User: A proline beside a methionine marks one loop of my target, cobalamin adenosyltransferase from Acinetobacter. A helical minibinder is modelled against that loop and the neighbouring helix.

Target: MTLIKLSEARQLVDFSLALSKRNNLNICIAIYDPHANLMAFERMDGSMLGSIDLAMRKAKTACLFRIATHVLGKLSQPNMPVWSIELSNGNLTTIAGGIPIRCNDELYGSIGISGGTAEEDYEIAKQSVDLFLNSKGLQK

Starting binder: GLSLREQFRRFRDKYRDDLREYFGGDEERQERAFAIFENVDEDEEDDLRNLFRLFASHVLAFIARR

In silico complex, binder last:
Amino acid sequence: MTLIKLSEARQLVDFSLALSKRNNLNICIAIYDPHANLMAFERMDGSMLGSIDLAMRKAKTACLFRIATHVLGKLSQPNMPVWSIELSNGNLTTIAGGIPIRCNDELYGSIGISGGTAEEDYEIAKQSVDLFLNSKGLQK
Amino acid sequence: GLSLREQFRRFRDKYRDDLREYFGGDEERQERAFAIFENVDEDEEDDLRNLFRLFASHVLAFIARR
């Protein structure tokens, strides 16, 4: 398993900051390695305090299950197979904005974004990962 | 390799009676869960494969406990 390096986590943070500024958002950004350990965290001035923990939980959730947080949410609705999964692992979240970073079918790390709407958070996360993979000549 | 839709359909067909029991005969709930894996967006395929693995593991654990 290849681990995301600090320099790469910094690149992801920089992409996310640029995208957030373009969209007039104040976000928190968390980058995790594939072992669910924090590699980088950035809090923009003016971001909501709740976004600090939420960005980290989005990244952690995406890492532990290797599933984008909103996709995991499809089965965590009431009366669905894993509806209580958010109560596991010291609490998780299925709010959109957490996604795994994959290189050649292997988990490289994960990213969590919080501060806009759930859709805005996901779009920043997705675009940041796409820019990162493209910059390295890699496929998702 | 098999597409996710094909993997799901083989699983569904193989465990058809078990799945009915797993969902307690609730056809609406069962069809909602199945629709997730029938409607595979290419951009979400890797995420949905892992979601399917999680789903399948819960069904197989249910079968093993009976």
């Amino acid at each position: 398993m290849t681990l995301i390096k600090l320099s790469e986590a910094r690149q992801l943070v920089d992409f996310s900051l640029a995208l957030s500024k373009r969209n007039n958002l104040n976000i928190c950004i968390a980058i995790y390695d594939p072992h669910a350990n924090l590699m980088a965290f950035e809090r923009m001035d003016g971001s909501m305090l709740g976004s600090i923990d939420l960005a980290m939980r989005k990244a952690k959730t995406a890492c532990l299950f290797r599933i984008a947080t909103h996709v995991l949410g499809k089965l965590s609705q009431p009366n669905m197979p894993v509806w209580s999964i958010e109560l596991s692992n010291g609490n998780l979240t299925t709010i959109a904005g957490g996604i795994p970073i994959r290189c050649n079918d292997e988990l490289y790390g994960s990213i969590g974004i919080s501060g806009g709407t759930a859709e805005e958070d996901y779009e920043i996360a997705k675009q940041s990962v796409d820019l990162f993979l493209n910059s390295k000549g890699l496929q998702k | 390799g098999l597409s996710l839709r094909e993997q799901f359909r083989r699983f569904r067909d193989k465990y058809r009676d078990d799945l009915r029991e797993y969902f307690g005969g609730d056809e609406e709930r069962q069809e909602r869960a199945f629709a997730i894996f029938e409607n595979v967006d290419e951009d979400e395929e890797d995420d949905l494969r892992n979601l399917f693995r999680l789903f399948a593991s819960h069904v197989l654990a249910f079968i093993a406990r009976r």

Advisor: Every structure and binding outcome here is computed, not measured. Mutated residues are always the binder's, and the partners they touch are the target's. The baseline is the best design so far.

User: The first trial makes Ile36 to Thr, Asp46 to Glu and Leu51 to Phe. Ile36 packs on Lys74 and Leu75, Asp46 on Arg102, and Leu51 on Ile67, Val71, Leu72 and Leu75. Which way does predicted binding go?

Advisor: Sharply downward, with no reliable docking. A ring may crowd that hydrophobic patch, though threonine also offers less nonpolar surface than isoleucine.

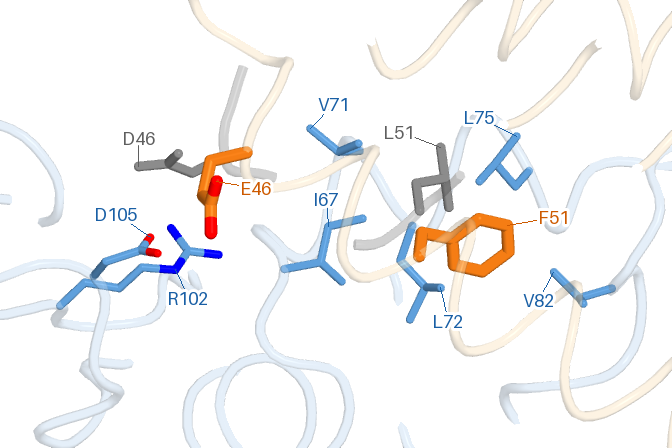
Leu51 to Phe and Asp46 to Glu, old side chains gray and new orange, with target residues including Leu72 and Arg102 in blue. In every panel, a dashed line is a polar contact in that particular model; the description keeps to bonds found in a majority of the models.

User: Next come Tyr22 to Phe and Arg29 to Phe. Tyr22 rests on Pro81, and Arg29 hydrogen-bonds to the Asn79 backbone. Should this bind worse than the baseline?

Advisor: Yes, it is predicted worse. Both rings keep their partners, but Phe29 cannot make the hydrogen bond, which may be the cost.

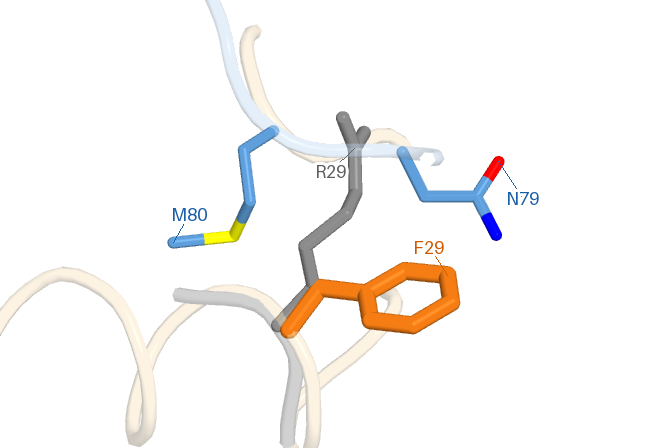
Arg29 to Phe near target Asn79 and Met80.

User: Take Tyr22 to Glu, Phe37 to Tyr and Phe55 to Trp. Phe37 grazes Leu75, while Phe55 covers Leu75 and Pro81. Does this retain, exceed or fall short of baseline binding?

Advisor: It falls short in the prediction. Tyr37 and Trp55 keep the old contacts, but Glu22 hardly reaches Pro81, and the binder's Leu51 leaves Val71. Proline probably prefers a ring to a carboxylate.

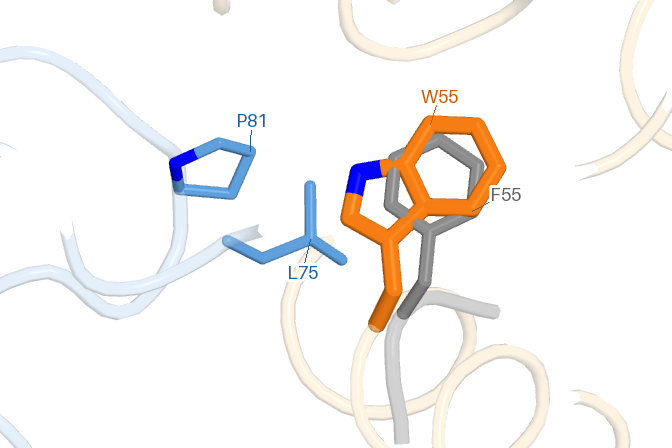
Phe55 to Trp beside target Leu75 and Pro81.

User: Where do Tyr22 to Leu, Leu51 to Gln and Leu54 to Ile push binding? The originals touch Pro81, the hydrophobic patch and Val82, respectively.

Advisor: Far downward, as modelled, leaving no dependable placement. Burying a polar amide among nonpolar side chains is a plausible cause.

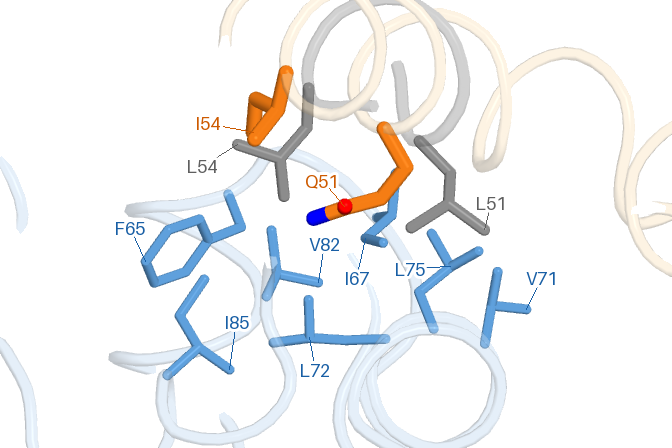
Leu51 to Gln and Leu54 to Ile amid target Ile67, Leu72 and Val82.

User: Consider Arg29 to Leu, Glu44 to Arg and Asp46 to Glu. Their partners are Asn79, His70 with Val71, and Arg102. Should I expect weaker binding?

Advisor: Yes, weaker is the prediction. Leu29 adds Met80 and Glu46 keeps Arg102, but Arg44 only brushes Tyr122. Losing the hydrogen bonds to Asn79 and His70 may outweigh the added packing.

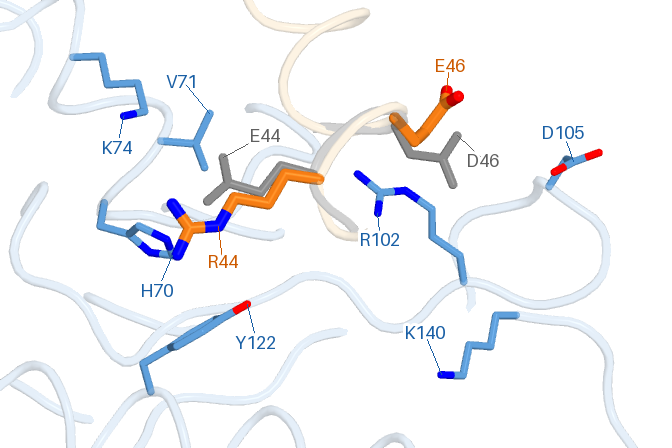
Glu44 to Arg and Asp46 to Glu near target His70, Arg102 and Tyr122.

User: Judge Glu44 to Met, Leu51 to Trp and His58 to Ser against the baseline. Glu44 bonds to His70, Leu51 fills the patch, and His58 lies on Val82.

Advisor: Predicted binding falls far short, and the complex becomes uncertain. Tryptophan may be too large, while methionine and serine are poor stand-ins for a hydrogen-bonding acid and a ring.

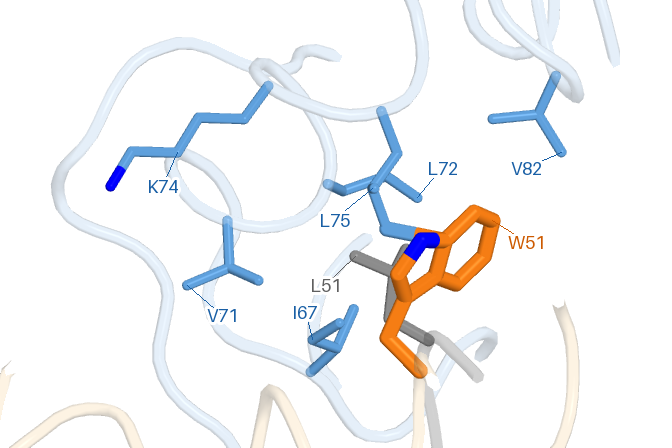
Leu51 to Trp among target Ile67, Val71, Leu72 and Leu75.

User: Now Asp46 to Gln, Asp47 to Ser and His58 to Arg, the last at Val82. Asp46 sits near Asp105, and Asp47 pairs with Arg102 and bonds to the Ala68 backbone. Up or down?

Advisor: Upward in the prediction, making this the baseline. Gln46 still packs on Arg102, probably without the repulsion from Asp105. Ser47 gives up the salt bridge but keeps the Ala68 bond and packing on Ile67 and Val71. Arg58 bonds to the Pro81 backbone. The credit cannot be divided among them.

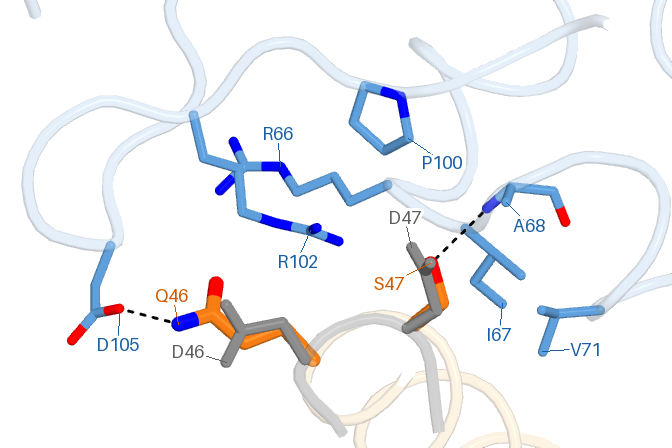
Asp47 to Ser and Asp46 to Gln near target Ala68, Arg102 and Asp105.

User: What of Phe37 to Tyr, Asp43 to Asn and Leu54 to Tyr? Phe37 now packs on Leu75, Asp43 forms salt bridges with Lys126 and Lys140, and Leu54 skims Phe65, Val82 and their neighbours. Is this worse?

Advisor: Yes, much worse computationally, with no trustworthy binding mode. Asparagine lacks the charge for those bridges, and Tyr54 may not fit.

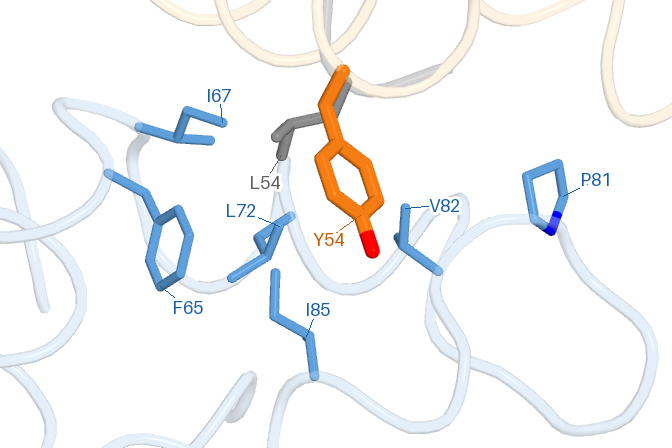
Leu54 to Tyr, laid onto the earlier design's pose, near target Phe65, Val82 and Ile85.

User: Do Arg29 to Ala, Ala33 to Met and Leu51 to Ile retain binding? Arg29 packs on Asn79 and Met80, Ala33 just reaches Leu75 and Met80, and Leu51 occupies its patch.

Advisor: They are predicted to fall well short, without a settled position. Isoleucine's branching near the backbone may suit the patch poorly, but Met33 could also crowd the loop.

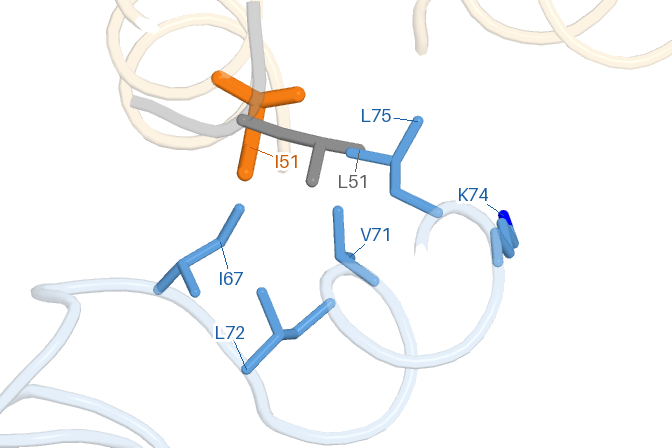
Leu51 to Ile beside target Ile67, Val71 and Leu75.

User: In which direction do Glu27 to Ala and Leu48 to Tyr move things? Glu27 has no lasting partner, and Leu48 touches Val71.

Advisor: Predicted binding rises, and both join the baseline. Tyr48 spans Val71 and Lys74, and the binder's Glu44 trades its His70 hydrogen bond for one to Tyr122. Ala27 stays out of contact, so a ring lying along the lysine's nonpolar stem is the likelier explanation.

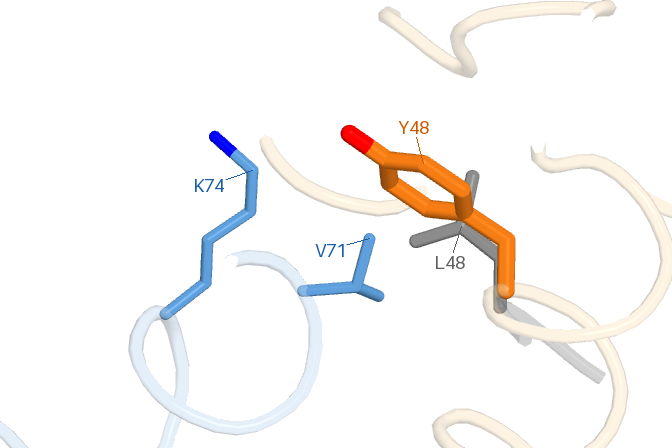
Leu48 to Tyr against target Val71 and Lys74.

User: Ile36 packs on Lys74 and Leu75, which it shares with Leu51 in the patch. Should Ile36 to Leu with Leu51 to Tyr bind worse?

Advisor: Yes, far worse by prediction, with no credible arrangement. Tyrosine brings bulk and a hydroxyl to a greasy spot, a likelier problem than the modest change at 36.

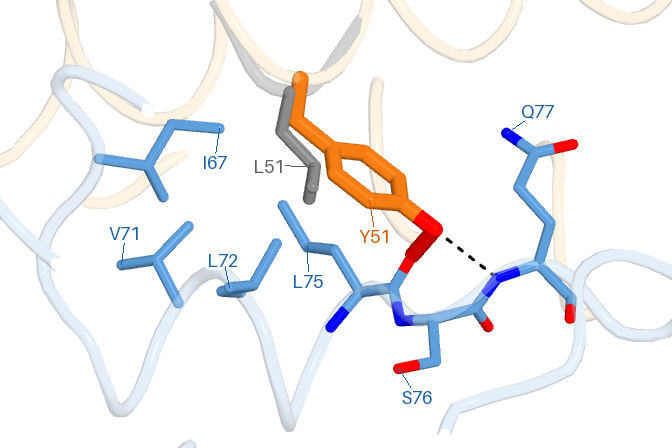
Leu51 to Tyr near target Leu72, Leu75 and Ser76.

User: Assess Tyr48 to Met with Leu51 to Phe, replacing the ring on Val71 and Lys74 and the leucine in the patch.

Advisor: Modelled binding falls far short, and the docking is unreliable. Position 48 has accommodated a non-aromatic leucine, so suspicion leans toward Phe51.

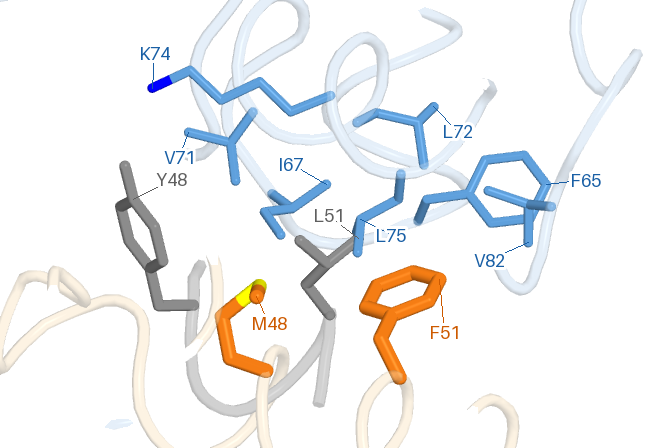
Leu51 to Phe and Tyr48 to Met near target Val71, Leu72 and Lys74.

User: Try Asp41 to Lys, Tyr48 to Phe and Asn50 to Gln. Asp41 grazes Tyr122, Tyr48 covers Val71 and Lys74, and Asn50 bonds to the Arg66 backbone. Which way?

Advisor: Downward, in the prediction. Phe48 keeps both partners and Lys41 has none. Gln50 packs on Arg66 and Ile67 but loses the hydrogen bond, perhaps through its extra length. The binder's Glu44 also loses packing on Val71 and Tyr122.

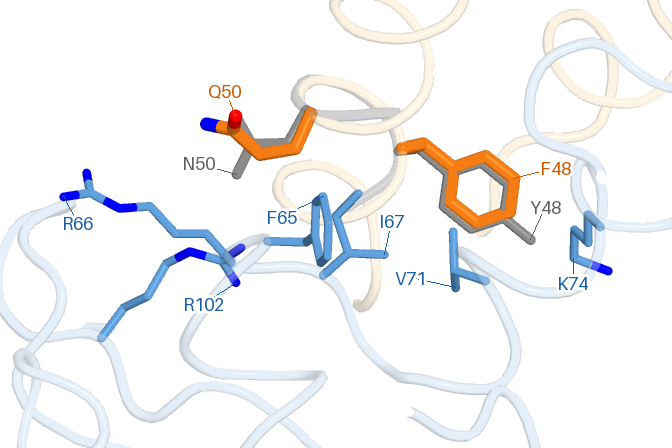
Asn50 to Gln and Tyr48 to Phe near target Arg66, Ile67 and Lys74.

User: Would Tyr22 to Asp, Gln46 to Arg and Leu51 to Tyr weaken binding? Tyr22 now only brushes Pro81, Gln46 lies on Arg102, and Leu51 holds the patch.

Advisor: Yes, greatly, as computed, and no clear placement emerges. Arg46 may repel Arg102, on top of likely crowding from Tyr51.

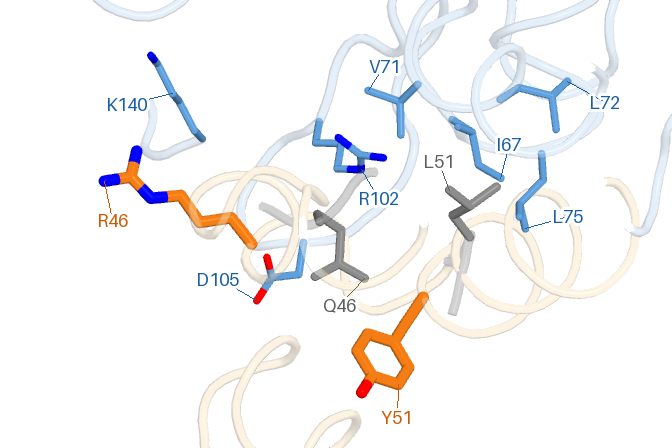
Leu51 to Tyr and Gln46 to Arg, laid onto the earlier design's pose, near target Leu72 and Arg102.

User: How do Ala33 to Ser, Phe37 to Ser and Ser47 to Gln compare with the baseline? Ala33 skims Met80, Phe37 skims Leu75, and Ser47 bonds to Ala68.

Advisor: They fall far short in the model, which cannot place the binder with confidence. Glutamine may be too long where aspartate and serine fit, and losing Phe37 could loosen the binder's own core.

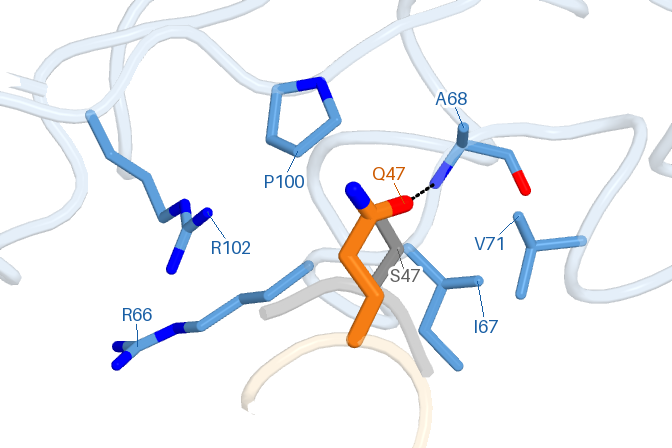
Ser47 to Gln near target Ile67, Ala68 and Val71.

User: Where do Arg29 to Gln, Arg32 to His and Leu51 to Ala send binding? The originals contact Asn79, Met80 and the patch, respectively.

Advisor: Predicted binding goes down, though the binder stays docked. Gln29 packs on Asn79 and Met80 without the hydrogen bond, and His32 keeps Met80. Ala51 scarcely reaches the patch, suggesting that underfilling it costs less than overfilling.

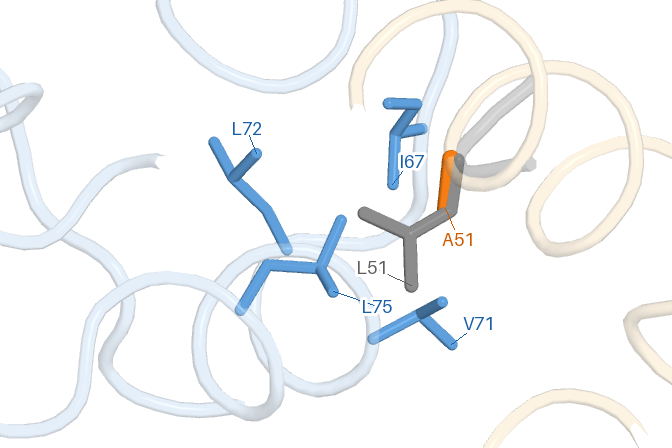
Leu51 to Ala facing target Ile67, Val71 and Leu75.

User: Should Tyr22 to His, Ser47 to Arg and Leu51 to Phe do worse? They replace a faint Pro81 contact, the Ala68 bond and the patch's leucine.

Advisor: Yes, far worse is expected, with the binding mode unresolved. Arg47 brings length and positive charge near Arg102, and Phe51 again may be too bulky.

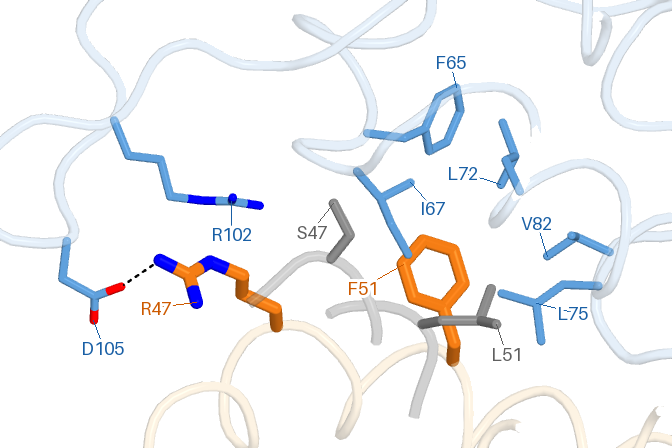
Leu51 to Phe and Ser47 to Arg near target Ile67, Leu72 and Arg102.

User: Weigh Phe8 to Ser, Tyr22 to Phe and Ala33 to Val against the baseline. Phe8 has no steady partner, Tyr22 grazes Pro81, and Ala33 grazes Met80.

Advisor: Predicted binding exceeds it, so all three carry forward. Ser8 stays clear, Phe22 packs on Pro81, and Val33 reaches Leu75, Met80 and Pro81. Valine plausibly fills a gap, although no trial isolates it.

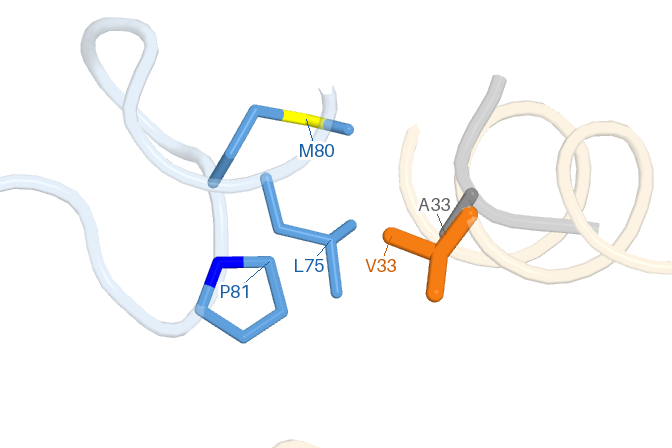
Ala33 to Val against target Leu75, Met80 and Pro81.

User: Which way do Asp13 to Ala, Arg20 to Pro and Asp26 to Asn push binding? None of these positions steadily touches the target.

Advisor: Neither way: the prediction is about level, and the baseline stands. The replacements also stay off the interface, and the binder's Phe23 leaves Pro81 at little apparent cost.

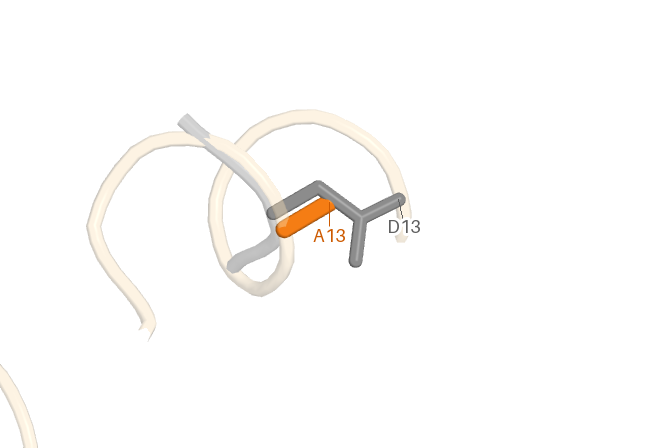
Asp13 to Ala, with no target residue close enough to draw.

User: Which design is best overall, and what does this target want?

Advisor: The best carries Ser8, Phe22, Ala27, Val33, Gln46, Ser47, Tyr48 and Arg58, and is predicted to bind far better than the start, with a confidently modelled interface.

Final binder: GLSLREQSRRFRDKYRDDLREFFGGDAERQERVFAIFENVDEDEEQSYRNLFRLFASRVLAFIARR

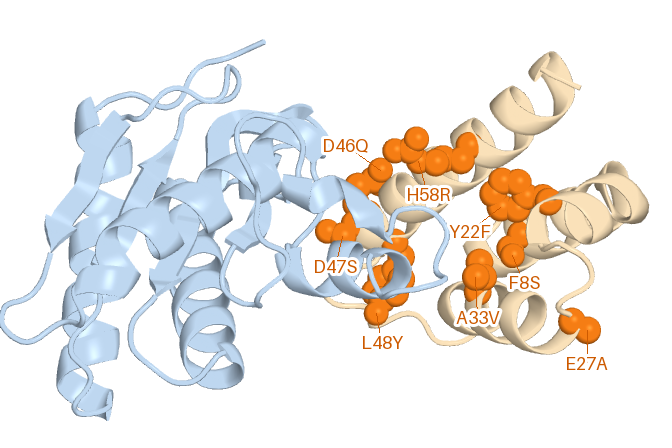
The final complex, target pale blue and binder pale orange, with side chains that differ from the start as orange spheres.

The predictions favor leucine at binder position 51, against target Ile67, Val71, Leu72 and Leu75. Every variant replacing it fares worse, though always alongside other mutations. Around it they favor nonpolar packing: Ile36 and Tyr48 on target Lys74, Val33 on Met80, Leu54 on Phe65, and rings at 22, 23 and 55 around Pro81.

At the rim, they favor binder Arg29, Ser47 and Asn50 bonding to the target's backbone, acids at 43 and 44 facing Lys126 and Tyr122, neutral Gln46 near Arg102 and Asp105, and Arg58 on Val82. They argue against aromatic, polar or beta-branched residues at 51, long side chains at 47, acids at 22 and charge at 46.